User: The target is an Hpt domain-containing protein.

Target sequence: MQQHSSNANTAMTRQVNKTGINLRDKCLRPGDDNEAAQQAITRAEQALEHLSVNFDDWIVTESRQLAKSRDDAKAAGFSENALRDLFQAAHNLKGQATTLGYPLADEICASLCRLIDKIPDKSRLPLLLIDQHVDAVRAVVAEGAKGTDNPKASVLAKRLHDVTGDFLAQEAARAGAA

Starting minibinder: MSKLIKFLKDNGEQGRNIVDFLIAVEDINDDKDKKVFRKPAKVLKKQLLRFVKENGSDEQVKELKKLI

Predicted starting complex, target first:
């Protein structure tokens, strides 16, 4: 017994931009009318569309885990183990967020990973800035700010990126002067 | 091989949908078109590995790594 329900559903071209992935625009080539190649692309898009029903719950879960890791790190005084867990949660979400439809959350997590990874003296980690990154990820997800077009989320991601870059530059200059 | 795929499909709709996606991507002939799915495929392969690591055996993890 094979695939049961068949696939006879609508050959539905769901709006791929809701997942943050524009697969159809990237897969189609001018002049490509090969029906077999189009069928394989359509099946991949349909399967991804079926998966996307769960993407909102998935990223809510990952953002909640990020917030929990931040809360645990605070409770543990940002011990080395707690900081590693926080970095791993941010890195995991960074690896997934664009695929789940949230490229701005991806950018914010990348900024957080850079902050934790690049600061020379971990005792100087700016705890408020860490909180702001985690809270920003949660806000982007809670507001459903998919894609890159949300103006409030875009400004927030840019601000966090710029402040983090300025902070890291200051810390590098201070460490080099020592 | 088919035992691992059956396990994944039998353990929930999400496992079935991930396998269906990965198979469909393998059926794409043009490498440029296939490349468009590279990042989603990487994310979903990691999700499969995580599921099998938590719910399956070391042999099933090894088998899955060979397939993906």
């Amino acid at each position: 017994m094979q695939q049961h329900s068949s696939n006879a559903n609508t050959a539905m071209t769901r709006q791929v931009n809701k997942t943050g992935i524009n697969l159809r625009d990237k897969c189609l080539r001018p002049g490509d009318d090969n029906e077999a190649a189009q069928q394989a692309i359509t099946r991949a898009e349909q399967a991804l569309e079926h998966l996307s029903v769960n993407f909102d719950d998935w990223i809510v879960t990952e953002s909640r885990q990020l917030a929990k890791s931040r809360d645990d790190a605070k409770a543990a005084g940002f011990s080395e183990n707690a900081l590693r867990d926080l970095f791993q949660a941010a890195h995991n979400l960074k690896g997934q967020a664009t695929t789940l439809g949230y490229p701005l959350a991806d950018e914010i997590c990348a900024s957080l990973c850079r902050l934790i990874d690049k600061i020379p003296d971990k005792s100087r980690l700016p705890l408020l800035l860490i909180d702001q990154h985690v809270d920003a990820v949660r806000a982007v997800v809670a507001e459903g700010a998919k894609g890159t077009d949300n103006p409030k989320a875009s400004v927030l991601a840019k601000r966090l990126h710029d402040v983090t870059g300025d902070f890291l530059a200051q810390e590098a200059a201070r460490a080099g002067a020592a | 091989m088919s035992k691992l795929i059956k396990f994944l499909k039998d353990n929930g709709e999400q496992g079935r949908n991930i396998v269906d996606f990965l198979i469909a991507v393998e059926d794409i002939n043009d490498d440029k078109d296939k490349k468009v799915f590279r990042k989603p495929a990487k994310v979903l392969k990691k999700q499969l590995l995580r599921f099998v690591k938590e719910n399956g055996s070391d042999e099933q993890v090894k088998e899955l790594k060979k397939l993906i």

Expert: Every structure and binding outcome here is predicted rather than measured.

User: Would the binder bind better or worse after P40S?

Expert: Neither, it is expected to be similar. In binder helix 3, P40 rests against target L48 and T99. Serine keeps only L48 as the pose shifts, so the T99 contact seems dispensable here. The starting design remains the template, the best design so far.

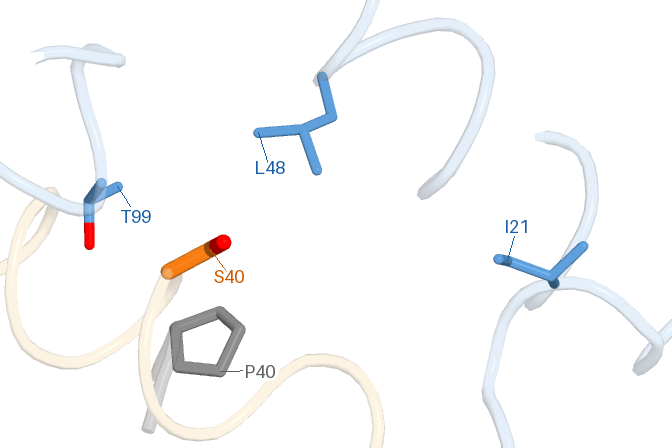
P40S beside target I21, L48 and T99, with the old side chain gray, the new one orange and target residues blue. In every panel, a dashed line is a polar contact in that particular model; the text goes by what most predictions agree on, which may be fewer bonds.

User: Is the D20N variant worth ordering over the template?

Expert: Predicted binding is about the same, so the template stays. D20, in binder helix 2, only grazes target A47, and the uncharged asparagine finds no lasting partner. Binder F21 gains target L51 in the shifted pose, without evident benefit.

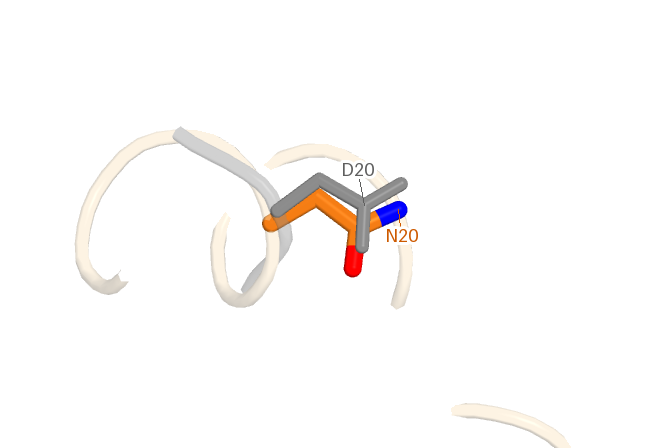
D20N overlaid on the new pose, with no target residue close enough to draw.

User: Does Q14E leave binding unchanged?

Expert: No, predicted binding rises sharply, and Q14E enters the template. Q14, in binder helix 2, merely brushes target L51 and W58. Glutamate sits against target N54 and W58 and hydrogen-bonds to the tryptophan, whose ring NH suits a carboxylate. As the pose moves, binder I18, V43 and K46 gain target W58, L100 and Q96, respectively, so the benefit may come from better seating overall.

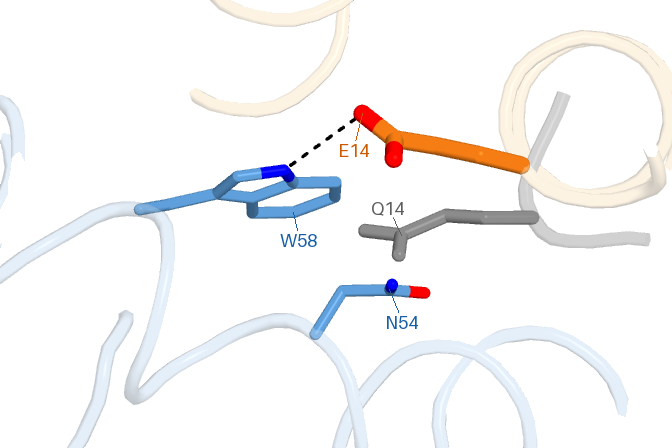
Q14E overlaid on the new pose, beside target N54 and W58.

User: How does M1H+L22W+K34E+L67M compare with the template in affinity?

Expert: It is predicted to fall far short and is dropped. None of these binder positions holds a stable target contact before or after. The pose shifts, separating binder I18 from target W58 and binder R50 from target T61. The harm looks indirect, and no single edit can be blamed.

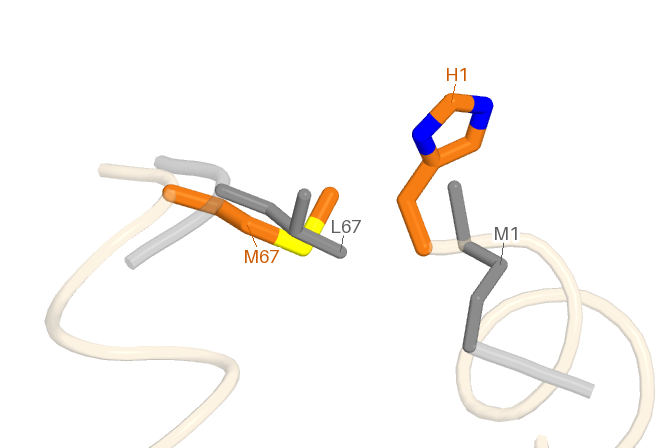
L67M and M1H overlaid on the new pose, with no target residue close enough to draw.

User: Imagine the template with I5M+E26K+I28G+L67F. How would its affinity compare?

Expert: Much lower, by prediction, so the template stands. Of these binder residues, only loop residue I28 has steady target partners, A40 and I41. Glycine removes that hydrophobic side chain, a plausible cost, but the variant cannot be placed reliably and the edits' effects cannot be separated.

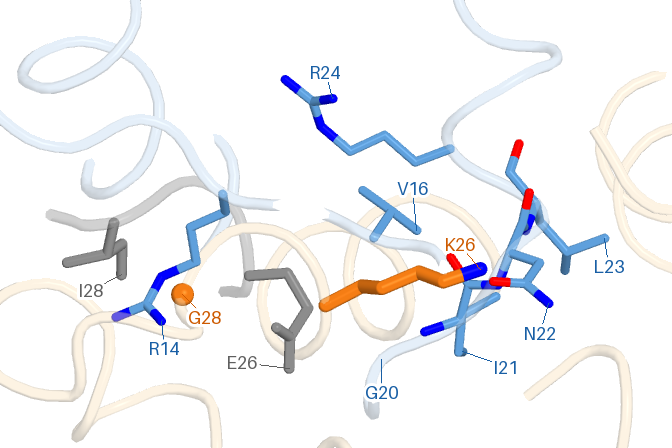
I28G and E26K laid onto the earlier pose, with target residues including I21, L23 and R24.

User: Would binding be better or worse after P40H?

Expert: Worse, the prediction says, so proline stays. Histidine keeps the contacts with target L48 and T99 and even hydrogen-bonds to T99, so contacts alone do not explain the drop. Since serine is tolerated, the larger ring may fit awkwardly.

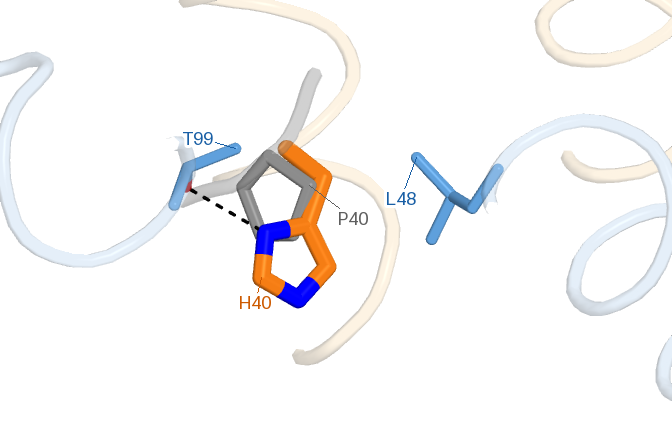
P40H beside target L48 and T99.

User: If I order K9E, should it bind better or worse than the template?

Expert: Better; predicted binding improves, and K9E is kept. Neither side chain at this binder helix 1 position touches the target steadily. Binder F21 gains target L51, while binder E14 and I18 lose target N54 and L51, respectively. That exchange explains little, but target R29 is nearby and may favor a negative neighbor over a positive one.

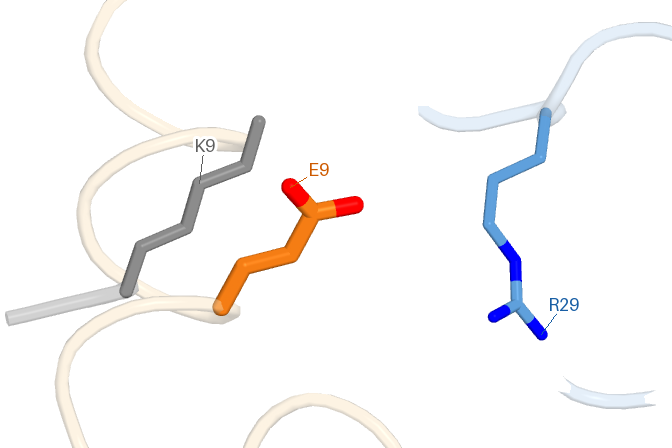
K9E with target R29.

User: Is binding unchanged by A24L+Q47N+E63D+L67K?

Expert: No, computed binding falls steeply, and the edits are discarded. In the template, binder A24 nestles against target R43 and A44, and binder L67 against target L23 and K26. Binder Q47 lies on target W58 and hydrogen-bonds to E62 and Q96, while binder E63 has no steady partner. Extra bulk at 24, shorter reach at 47 or charge at 67 could each hurt, but this step yields no trustworthy pose to check.

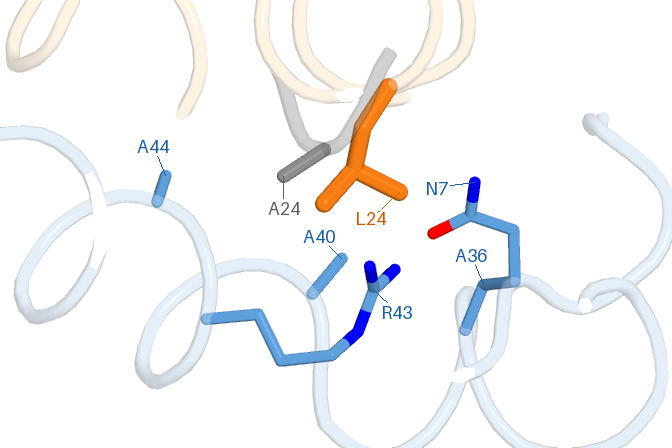
A24L laid onto the earlier pose, with target residues including A40, R43 and A44.

User: How does E9Q+A24V+K46T+Q47W measure up to the template?

Expert: Its predicted affinity is far lower, so nothing carries forward. Binder Q9 stays out of contact and V24 keeps target R43 and A44, but binder T46 loses target Q96. In binder helix 3, W47 spreads over target W58, T61 and E62, keeping the hydrogen bond to Q96 but losing the one to E62. Disturbing this polar patch may matter, though no edit is isolated.

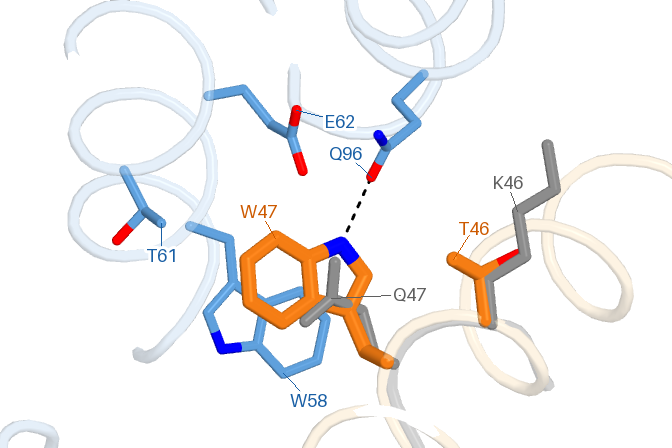
Q47W and K46T overlaid on the new pose, beside target W58, T61, E62 and Q96.

User: Suppose the binder differs from the template only by E9K+E14Q+P40E+Q47R. What happens to affinity?

Expert: It is expected to be much lower, and the template holds. Binder K9 has no steady partner, Q14 still hydrogen-bonds to target W58, and binder E40 loses target T99 while placing a charge against hydrophobic L48. Binder R47 forms a salt bridge with target E62, as do binder D30 and D33 with target R29. Undoing both earlier gains may outweigh these bridges, but the other edits could share the blame.

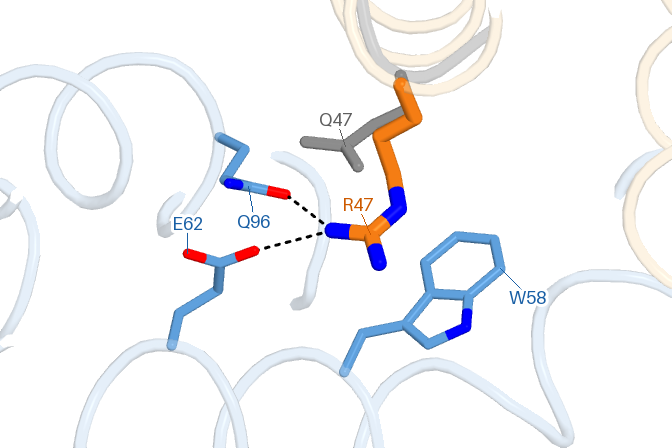
Q47R overlaid on the new pose, beside target W58, E62 and Q96.

User: Would the binder bind better or worse after L67F alone?

Expert: Neither, it is predicted to be similar, so leucine stays. L67, in binder helix 4, contacts target L23 and K26. Phenylalanine keeps both and reaches target I21, suggesting room for a larger hydrophobic group but little reward.

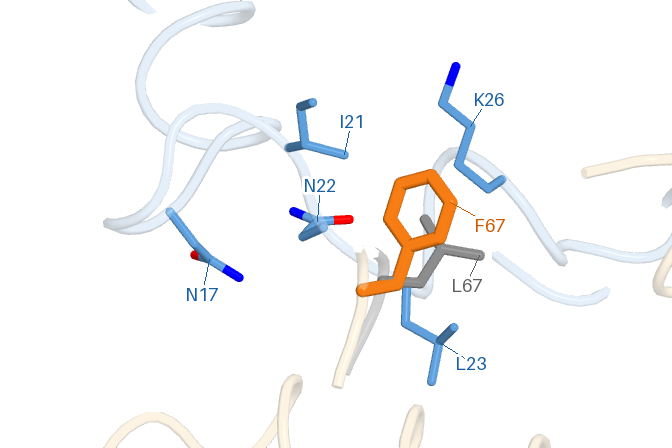
L67F with target residues including I21, L23 and K26.

User: I'm considering ordering I5E. Does it bind better or worse?

Expert: About the same in the prediction, so it is not adopted. I5, in binder helix 1, touches target C27, and glutamate gives that up. This hydrophobic contact apparently contributes little.

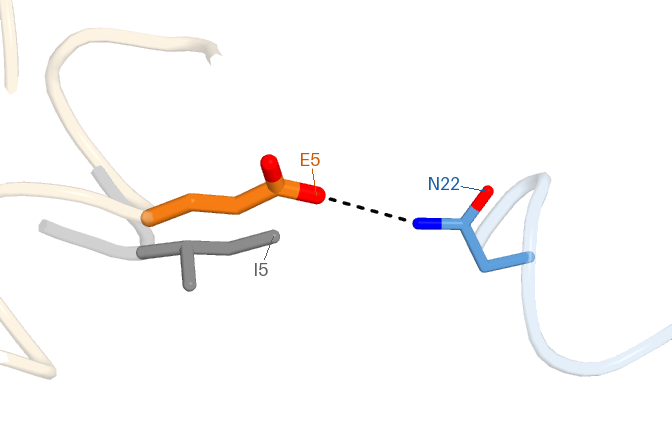
I5E overlaid on the new pose, with target N22.

User: Does E26D leave binding as it is?

Expert: Yes, modelled binding is essentially unchanged, and the template keeps E26. This binder helix 2 glutamate has no lasting target contact. The shorter aspartate meets target I21, but a carboxylate probably gains little from a hydrophobic neighbor.

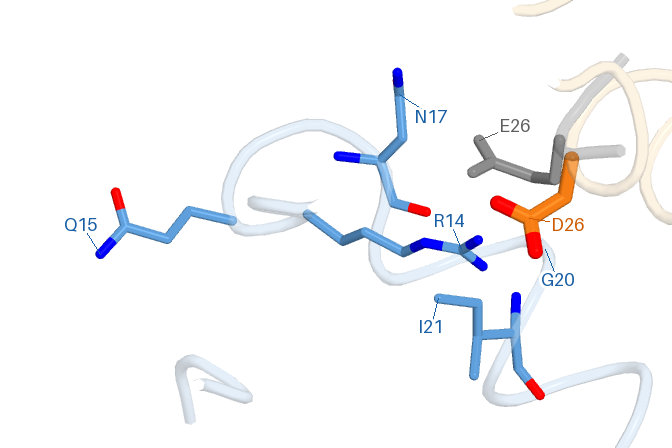
E26D with target residues including R14, N17 and I21.

User: How does K66R compare with the template?

Expert: It matches it closely in predicted affinity and is left out. K66, in binder helix 4, only skims target I21, and arginine keeps the charge without settling on any partner.

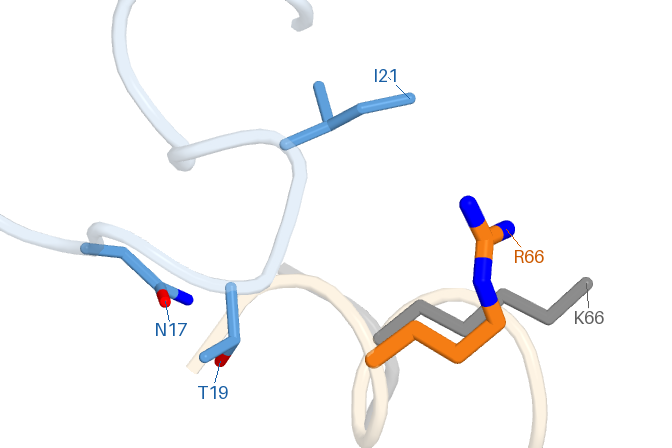
K66R with target N17, T19 and I21.

User: Picture the template with I5L+D33E+F37M+V43T. How would its affinity compare?

Expert: Higher, by prediction, and this step gives the new template. Binder L5 retains target C27. In binder helix 3, E33 retains target I41, and M37 retains target I41, A44 and E45. Binder T43, similar in shape to valine, keeps target Q96, T99 and L100 and adds a hydrogen bond to T99. In the shifted pose, binder E9 forms a salt bridge with target R29, while binder R50 leaves target T61. The new polar pairings may help, but the credit belongs to the edits together.

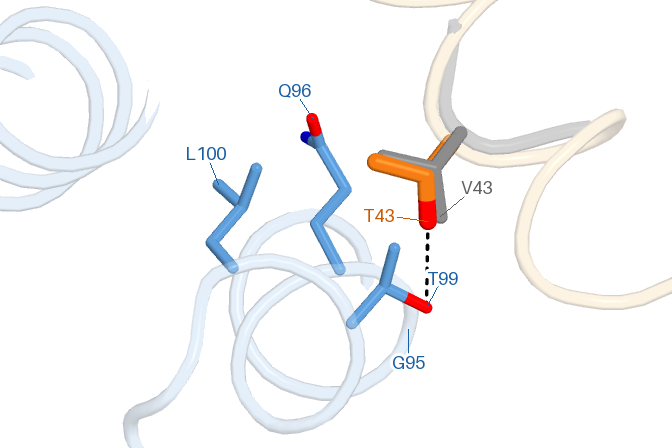
V43T beside target G95, Q96, T99 and L100.

User: Which design is best overall?

Expert: The one carrying I5L+K9E+Q14E+D33E+F37M+V43T. It is predicted to bind far better than the start, with a confidently modelled interface.

Its sequence: MSKLLKFLEDNGEEGRNIVDFLIAVEDINDDKEKKVMRKPAKTLKKQLLRFVKENGSDEQVKELKKLI

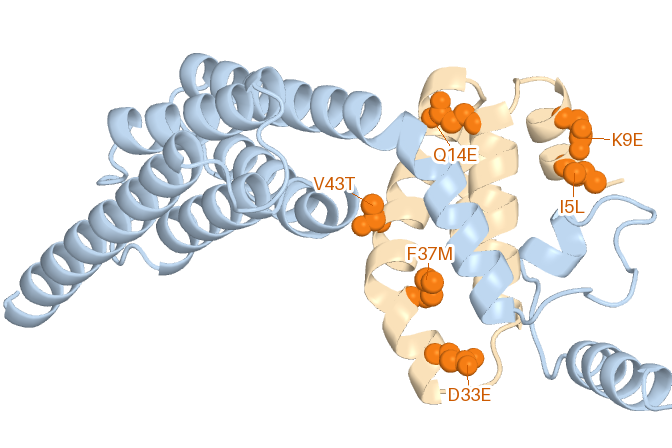
The whole final complex, with the target pale blue, the binder pale orange and side chains that differ from the start as orange spheres.

User: What does this target want from a binder?

Expert: The predictions most clearly favor glutamate at binder position 14, beside target W58, and then glutamate at 9, near target R29. They retain a hydrophobic face of binder I18, F21, A24, I28, M37 and L44 along the target's helical surface from A40 to W58. Beside it, the favored design pairs binder Q47 with target E62 and Q96, and binder T43 with target T99, though neither position is varied alone. Binder D27 forms salt bridges with target R24 and R43.

The predictions prefer a small residue at binder position 40, accept leucine or phenylalanine at 67, and are indifferent to the single edits at 5, 20, 26 and 66. They argue against histidine at 40 and lysine at 9. Less certainly, because those edits come in groups, they also argue against enlarging binder A24, removing the I28 side chain or replacing Q47.